The starting design was a 116-residue nanobody (VHH) directed at an ABM domain-containing protein from Bacteroidota.

Target sequence: MSFLSTIRLHASVSIKPENWDKFQQMVSKVKNIVASEEPGNVLTHETYYHENSFDCLIVEAYANENAFLEHLKKIQPLMNQYTINWNVNRMELCGLLSAETVSILKESVKEGEFIFYDKIF

Starting design: EVQLVESGGGQVETGGSLRLSCQASGSVFAIRLRAWFRQRPGKEREFVATIGRRATTGTYGSSVKGRFTISRDNAKSTVYLQMNSLKPEDTAVYYCYARMPRSTSWGQGTQVTVSS

Predicted complex (target, then binder):
Amino acid sequence: MSFLSTIRLHASVSIKPENWDKFQQMVSKVKNIVASEEPGNVLTHETYYHENSFDCLIVEAYANENAFLEHLKKIQPLMNQYTINWNVNRMELCGLLSAETVSILKESVKEGEFIFYDKIF
Amino acid sequence: EVQLVESGGGQVETGGSLRLSCQASGSVFAIRLRAWFRQRPGKEREFVATIGRRATTGTYGSSVKGRFTISRDNAKSTVYLQMNSLKPEDTAVYYCYARMPRSTSWGQGTQVTVSS
Repeated sequence: MSFLSTIRLHASVSIKPENWDKFQQMVSKVKNIVASEEPGNVLTHETYYHENSFDCLIVEAYANENAFLEHLKKIQPLMNQYTINWNVNRMELCGLLSAETVSILKESVKEGEFIFYDKIF
Repeated sequence: EVQLVESGGGQVETGGSLRLSCQASGSVFAIRLRAWFRQRPGKEREFVATIGRRATTGTYGSSVKGRFTISRDNAKSTVYLQMNSLKPEDTAVYYCYARMPRSTSWGQGTQVTVSS
């Protein structure tokens, strides 16, 4: 029973300064993709940037694992098209997720920290 | 809206120094970060230096670290790029950059030419 199984993702990333304008274009296109997704699937998808650097915090929330996986499918072509060299410094993934999904996200973080928080009832 | 005007470019011999200035006008209190970029002949625009609104020291691209210094004068809404130990590969158009919460602004650029 997948009752109230919100998925949350926080990612701190460093954007190479010369890629900043391209990164902003990508963020704008992600917002358009989110707007096209099933209503209620994406609860939060926000990008914040640090006032003194080119670092960003990306904050995401999804209704459940299926909503999260559907989002990942929808953004994959955009991510392939936008080859932005950025460094994921830290990714925190929270919620009721299959081991396969957790493994996919863990492997996407090459040199940074990946932390999974399972849900307590 | 923010407008940026660079000055201080010119021709200098290898080993010489130049100081670039970038004066901002308009909604200057909205600026969160100032930076310098450059475009060398036949190359894409590349990062040189940045200084955030609250930072006391700059961050630099690897090719200029130790030779270039970014600084700011908030009273004049101006940032500076002190360029020392100049090399021919520093020849480029130098662009001033500002980031605001919802926008960015670029200057028109100033030419720096470093001769042998």

All structures and binding effects here were computed, and only experiments could confirm them. Residues are numbered sequentially along each chain, not by an antibody scheme, and every edit refers to the binder.

The binder sat around the target loop running from Glu51 to Phe54. Leu33 of CDR1 lay against target Asn52, Ser53 and Phe54, and binder Thr50 and Tyr97 also met that phenyl ring. Arg53 and Arg54 of CDR2 formed salt bridges with target Glu51, while Arg99 of CDR3 rested on target Trp20 and Tyr49. In the framework, Phe37 and Phe47 covered target Pro17, and Trp106 hydrogen-bonded to target Asp21.

## Design 1: p.Gly52Arg

Gly52 of CDR2 only grazed target Glu51 and Asn52. In the model, p.Gly52Arg rendered the binder less sticky toward the target than the starting design, which remained the running best. The arginine could not be placed reliably. Its charge might have suited the nearby glutamate, but there was probably too little room for it.

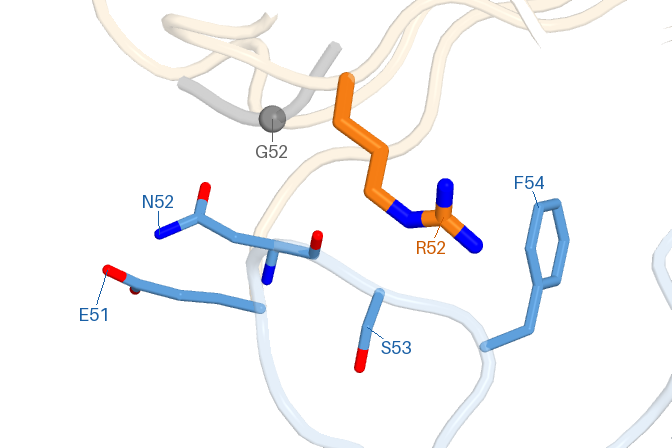
The p.Gly52Arg site, with the old residue in gray, the new side chain in orange and target Glu51, Asn52, Ser53 and Phe54 in blue. These views use one predicted model apiece and draw its polar contacts as dashes; some don't hold up in repeat predictions, and the text doesn't count them.

## Design 2: p.Met100Ile

Met100 of CDR3 made glancing contact with target Tyr49. The modeled complex suggested that p.Met100Ile, versus the running best, loosened binding. No dependable pose emerged, and so faint a contact explained little. Branching close to the backbone may have disturbed the loop's shape.

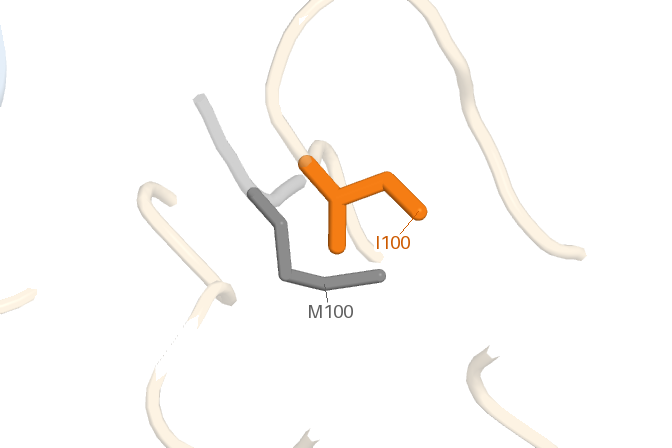
The p.Met100Ile site, with no target residue near enough to draw.

## Design 3: p.Met100Leu

This edit put leucine in place of the same methionine, at the edge of target Tyr49. In the p.Met100Leu variant, predicted recognition of the target was poorer than in the running best. Its contacts were uncertain. Leucine branches farther out than isoleucine, so crowding at the backbone was unlikely to be the whole explanation.

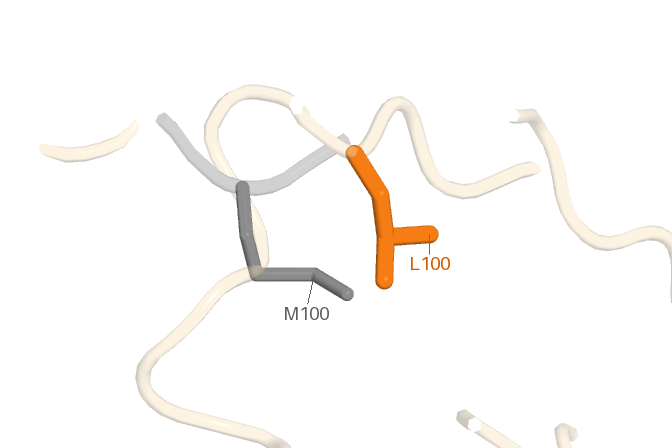
The p.Met100Leu site, with no target residue in drawing range.

## Design 4: p.Pro101Tyr

The edit p.Pro101Tyr was made in CDR3, where the proline's backbone hydrogen-bonded to target Tyr49. The predicted outcome for binding was a decline. The tyrosine had no trustworthy placement. Proline restricts backbone rotation, and it may have held the loop in position for that bond.

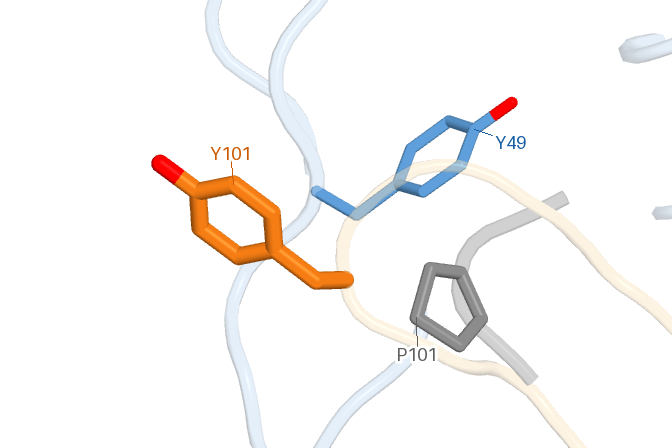
The p.Pro101Tyr edit beside target Tyr49.

## Design 5: p.Ala55Gly

Ala55 of CDR2 brushed target Asn52. The computed call for p.Ala55Gly was that binding went down. The new contacts could not be established. Removing the methyl group cost little contact surface, so added flexibility in CDR2 was a plausible cause.

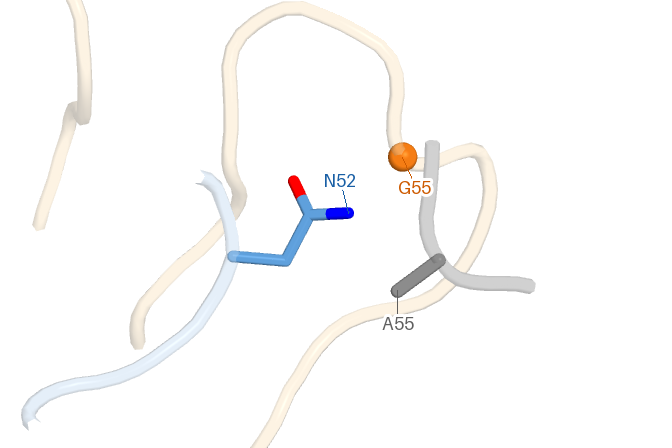
The p.Ala55Gly edit beside target Asn52.

## Design 6: p.Leu33Val

Leu33 of CDR1 nestled against target Asn52, Ser53 and Phe54. As modeled, p.Leu33Val left the binder less sticky toward the target. The complex had no well-defined arrangement. Valine is hydrophobic like leucine but shorter, and it probably lacked the reach to meet this target loop.

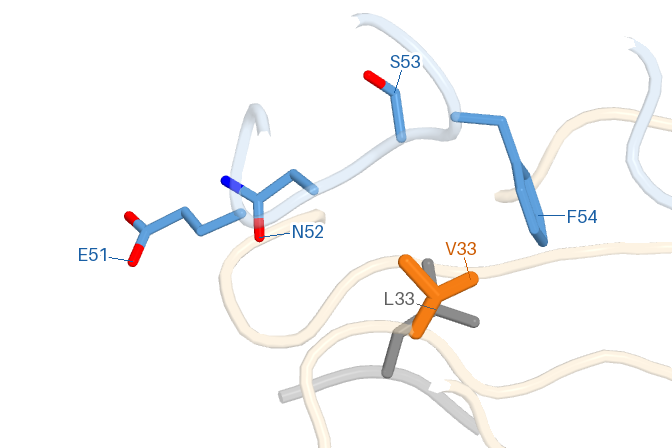
The p.Leu33Val edit with target Glu51, Asn52, Ser53 and Phe54.

## Design 7: p.Gly52Tyr

An aromatic residue replaced the CDR2 glycine that skimmed target Glu51 and Asn52. The modeled complex suggested that p.Gly52Tyr loosened binding relative to the running best. The ring's position was unresolved. With arginine and tyrosine both disfavored, the site seemed to need either glycine's small size or its backbone freedom.

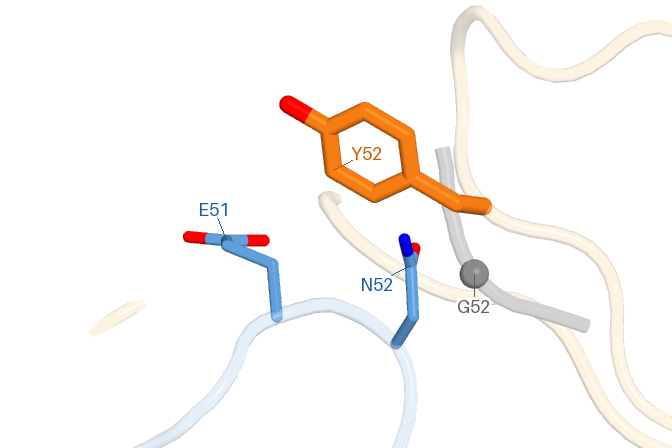
The p.Gly52Tyr edit with target Glu51 and Asn52.

## Design 8: p.Gly52Asp + p.Tyr97Glu + p.Arg102Asn

Binder Gly52 lightly touched target Glu51 and Asn52. In CDR3, Tyr97 leaned on target Phe54, and Arg102 had no lasting partner. In the variant with all three edits, predicted recognition was poorer than in the running best. No reliable pose was found, and no single edit could be blamed. An acid near target Glu51 may have been repelled, and glutamate was probably a poor substitute for an aromatic ring.

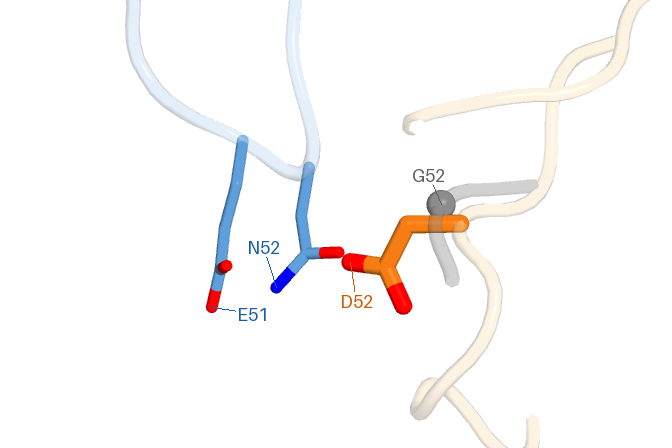
The p.Gly52Asp edit with target Glu51 and Asn52, the variant overlaid on the earlier design's pose.

## Design 9: p.Leu33Val + p.Tyr97Leu + p.Arg99Ser

These edits fell at the center of the interface. Binder Leu33 and Tyr97 both met target Phe54, while binder Arg99 lay on target Trp20 and Tyr49 and hydrogen-bonded to the backbone of target His50 and Ser53. The predicted outcome was a decline in binding. The pose was uncertain, but three smaller side chains probably left gaps. Since p.Leu33Val had been unfavorable alone, the cost of the other two was unknown.

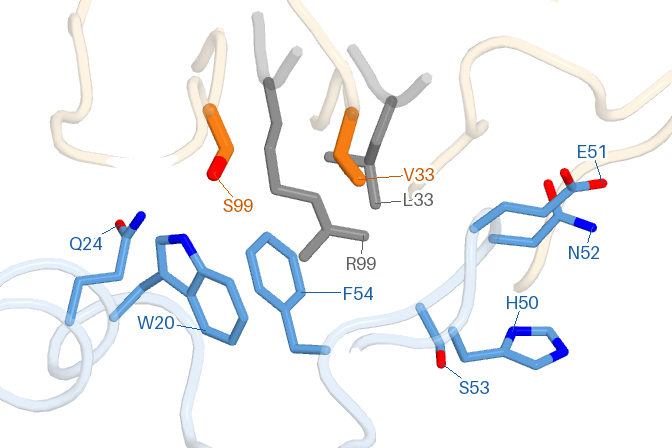
The p.Arg99Ser and p.Leu33Val edits with target Trp20, Gln24 and His50 through Phe54.

## Design 10: p.Met100Val

Valine replaced binder Met100, which scarcely reached target Tyr49. The computed call for p.Met100Val was that binding fell. Again no dependable contacts could be read. All three branched replacements had now fared worse, suggesting that methionine's flexible, unbranched chain helped CDR3 adopt its shape.

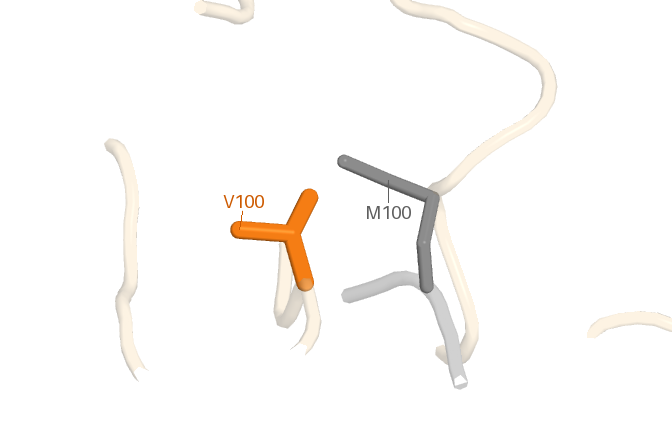
The p.Met100Val site, with no target residue close enough to show.

## Design 11: p.Arg54Lys

Arg54 of CDR2 lay against target Glu51 and formed a salt bridge with it. In the model, p.Arg54Lys rendered the binder stickier toward the target, and this design became the running best. The lysine only grazed target Glu51 and Asn52, while binder Thr104 gained contact with target Asp21. The local contacts did not explain the gain, though a small shift of the whole binder may have seated CDR3 better.

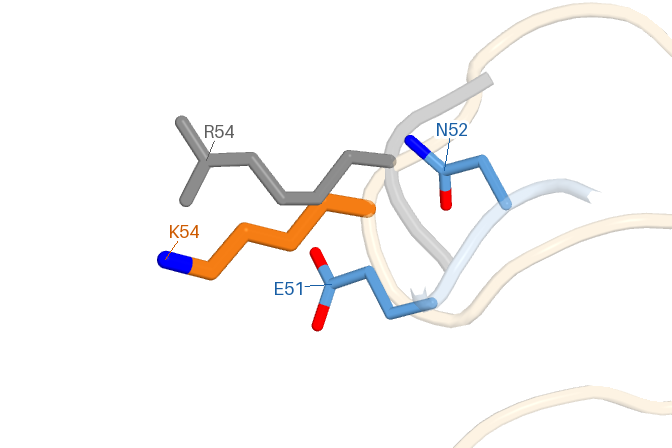
The p.Arg54Lys edit with target Glu51 and Asn52.

## Design 12: p.Arg53Leu

The neighboring CDR2 residue, Arg53, made its own salt bridge with target Glu51. The modeled complex suggested that p.Arg53Leu loosened binding versus the new running best. The leucine could not be placed with confidence. Losing the charge pair was the likely cost, perhaps more so once binder position 54 had given up its bridge.

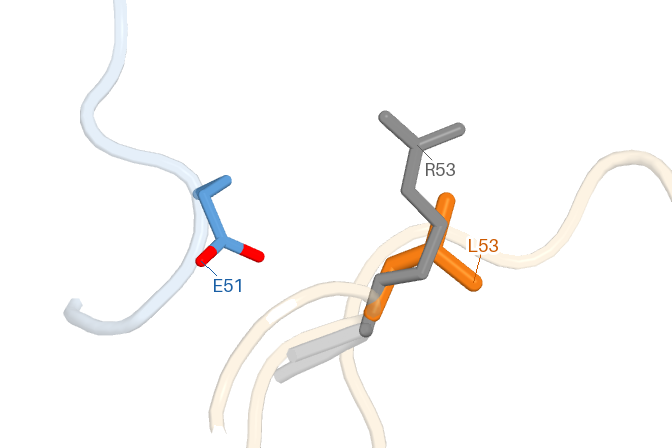
The p.Arg53Leu edit beside target Glu51.

## Design 13: p.Arg99Met

Binder Arg99 stretched across target Trp20 and Tyr49 and bonded to the backbone of target His50 and Ser53. In the p.Arg99Met variant, predicted recognition was poorer than in the running best. No clear pose resulted. Methionine cannot donate those hydrogen bonds, and it probably offered too little extra packing to compensate.

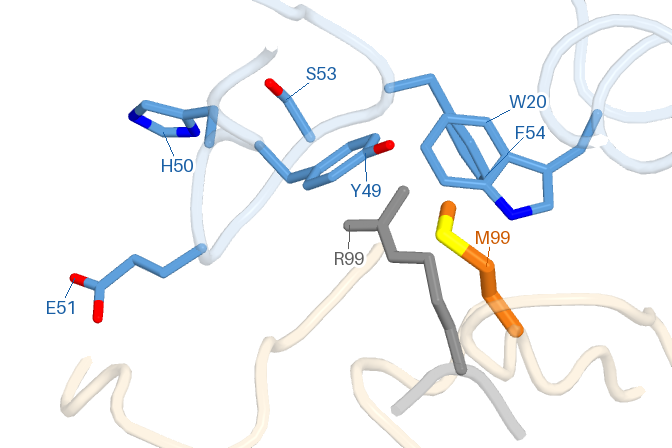
The p.Arg99Met edit with target Trp20, Tyr49, His50, Glu51, Ser53 and Phe54.

## Design 14: p.Ser103Thr

The edit p.Ser103Thr was made in CDR3, where the serine lightly touched target Gln24. The predicted outcome for binding was an improvement, and the edit joined p.Arg54Lys in the running best. Threonine touched that glutamine just as lightly, so the contacts gave no explanation. Its added methyl group may have steadied the loop.

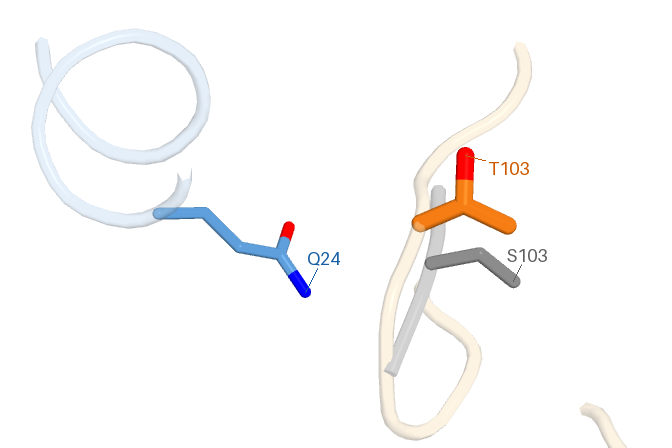
The p.Ser103Thr edit beside target Gln24.

## Design 15: p.Ala55Ser

In the running best, binder Ala55 now rested against target Asn52. The computed call for p.Ala55Ser was that binding stayed about flat, and the edit was not carried forward. Serine made only faint contact with that asparagine. Taken with the glycine result, this suggested that a small side chain was useful here but a hydroxyl added little.

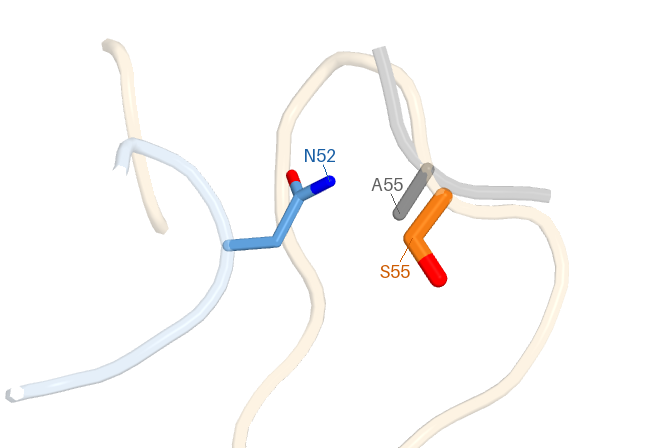
The p.Ala55Ser edit beside target Asn52.

## Design 16: p.Lys54Asn + p.Arg99Met + p.Thr103Ser

Binder Lys54 now lay against target Glu51, and binder Thr103 brushed target Gln24. Arg99 of CDR3 still met target Trp20 and Tyr49 and bonded to the target backbone. As modeled, the three edits made the binder far less sticky than the running best. Its placement was unreliable. The set repeated the unfavorable p.Arg99Met and reversed the favorable p.Ser103Thr, so the losses may have added up. The asparagine's share was not isolated.

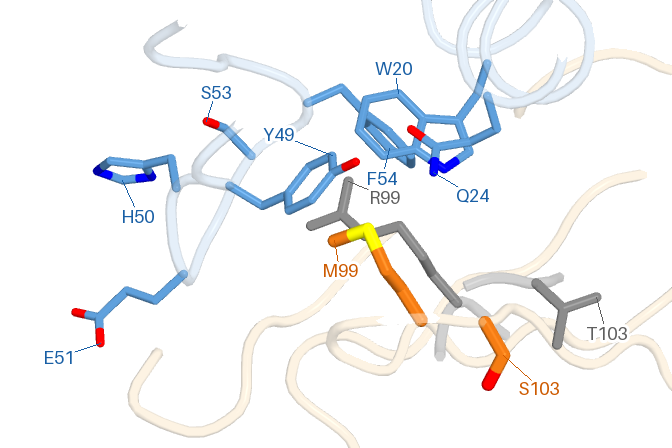
The p.Arg99Met and p.Thr103Ser edits with target residues including Trp20, Gln24, Tyr49 and Phe54.

## Design 17: p.Arg99Trp + p.Arg102Glu + p.Thr104Ser

All three edits lay in CDR3. Arg99 held its contacts with target Trp20, Tyr49, His50 and Ser53, the backbone of Arg102 bonded to target Gln24, and Thr104 both touched and hydrogen-bonded to target Asp21. The modeled complex suggested that the combination tightened binding, and it became the running best.

Binder Trp99 lay against target Trp20, Gln24 and Tyr49 without arginine's hydrogen bonds. Binder Ser104 kept the bond to target Asp21, and binder Glu102 had no steady partner. Elsewhere, binder Phe47 reached target Phe54, and the backbones of binder Gly52 and Arg53 bonded to target Asn52 and Glu51, respectively. Binder Leu33 lost target Asn52 and Ser53, and binder Tyr97 left target Phe54. A broad indole ring plausibly suited the aromatic patch, but the gain belonged to the three edits together.

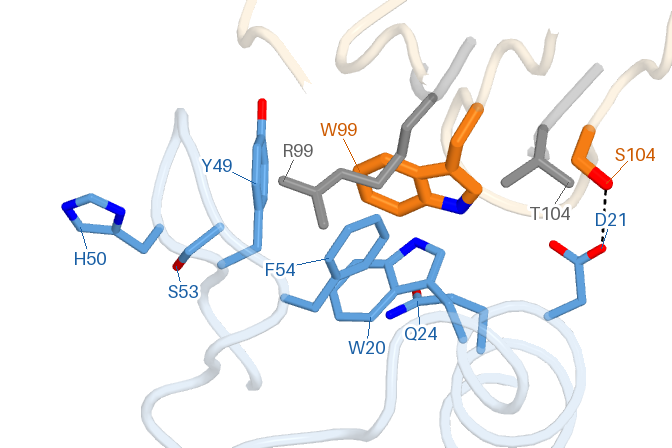
The p.Arg99Trp and p.Thr104Ser edits with target residues including Trp20, Asp21, Gln24 and Tyr49.

## Design 18: p.Leu33Tyr + p.Tyr97Lys + p.Trp99Ser

Binder Leu33 rested on target Phe54. Binder Tyr97 now lay against target Trp20 and Asp21, hydrogen-bonding to the latter, and binder Trp99 covered target Trp20, Gln24 and Tyr49. In this variant, predicted recognition was far poorer than in the running best. No credible pose emerged. Removing two rings probably uncovered target Trp20, and the new tyrosine may have crowded the target loop, though these effects could not be separated.

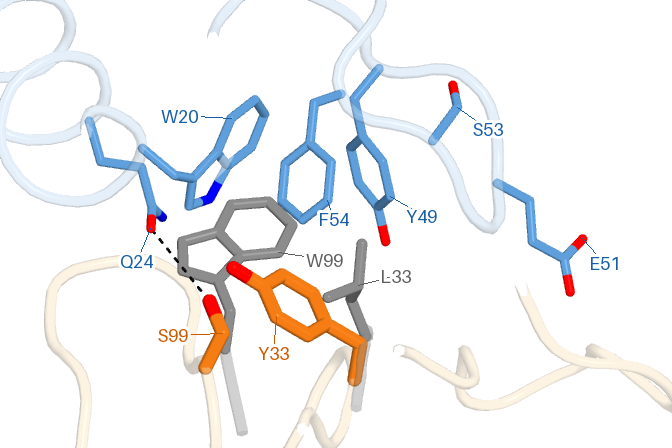
The p.Trp99Ser and p.Leu33Tyr edits with target Trp20, Gln24, Tyr49, Glu51, Ser53 and Phe54.

## Design 19: p.Leu33Gln

The edit p.Leu33Gln was made in CDR1, where leucine's remaining partner was target Phe54. The predicted outcome for binding was an improvement, and the edit was kept. Glutamine preserved that contact and hydrogen-bonded to the backbone of target Glu51 and Ser53. The backbones of binder Met100, Glu102 and Thr103 also gained bonds to target Gln24, while binder Tyr97 lost contact with target Trp20. Glutamine probably supplied the reach that valine lacked, along with an amide suited to the target loop's exposed backbone.

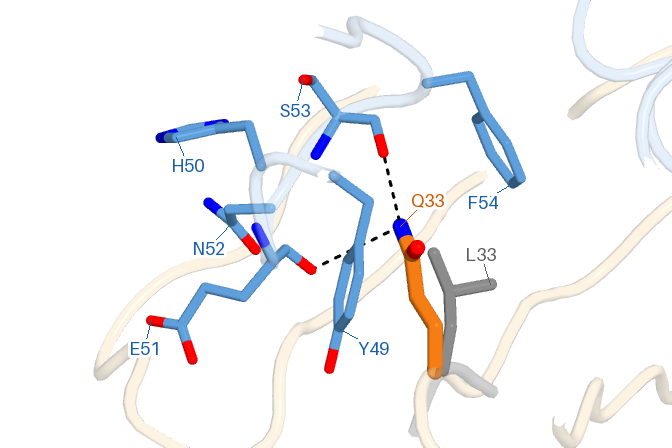
The p.Leu33Gln edit with target Tyr49 through Phe54.

## The final design and what the target wanted

Design 19 was the best overall, with predicted binding far better than at the start and an interface modeled with moderate confidence. It carried p.Leu33Gln + p.Arg54Lys + p.Arg99Trp + p.Arg102Glu + p.Ser103Thr + p.Thr104Ser.

Final design: EVQLVESGGGQVETGGSLRLSCQASGSVFAIRQRAWFRQRPGKEREFVATIGRKATTGTYGSSVKGRFTISRDNAKSTVYLQMNSLKPEDTAVYYCYAWMPETSSWGQGTQVTVSS

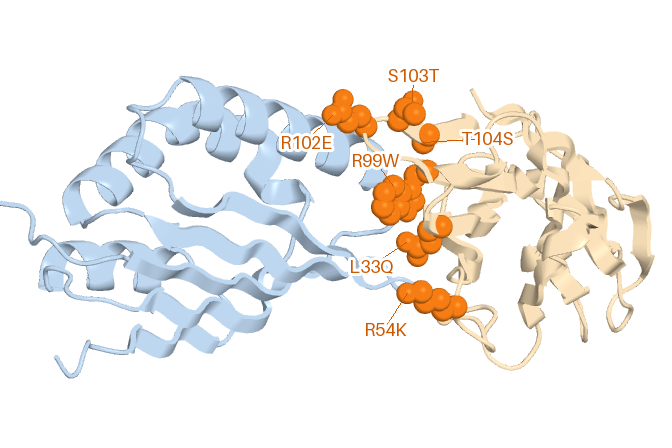
The final complex, with the target in pale blue, the binder in pale orange and the side chains that differ from the start as orange spheres.

The predictions favored a binder that covered the target's aromatic residues and hydrogen-bonded to the polar groups around them. Target Trp20 and Tyr49 were met by tryptophan at binder position 99, although it was tested only in combination. Target Phe54 was enclosed by binder Gln33, Phe47 and Thr50, with position 33 favoring a side chain able both to pack and to bond to backbone. Framework Phe37 and Phe47 covered target Pro17 but were never varied.

On the target helix, Asp21 took hydrogen bonds from binder Tyr97, Ser104 and Trp106. Target Gln24 engaged the CDR3 backbone, where threonine was preferred to serine at position 103, and target Lys31 paired with binder Glu102 in the final model. Facing target Glu51 and Asn52, the favored CDR2 had glycine at 52, arginine at 53, lysine at 54 and alanine or serine at 55.

The predictions argued against bulk at binder position 52, leucine in place of the charge at 53, glycine at 55, a shorter side chain at 33 and methionine at 99. Every combination that removed binder Tyr97 also fared worse. Finally, they favored keeping the binder's unbranched Met100 and rigid Pro101, which touched little of the target but probably helped shape CDR3.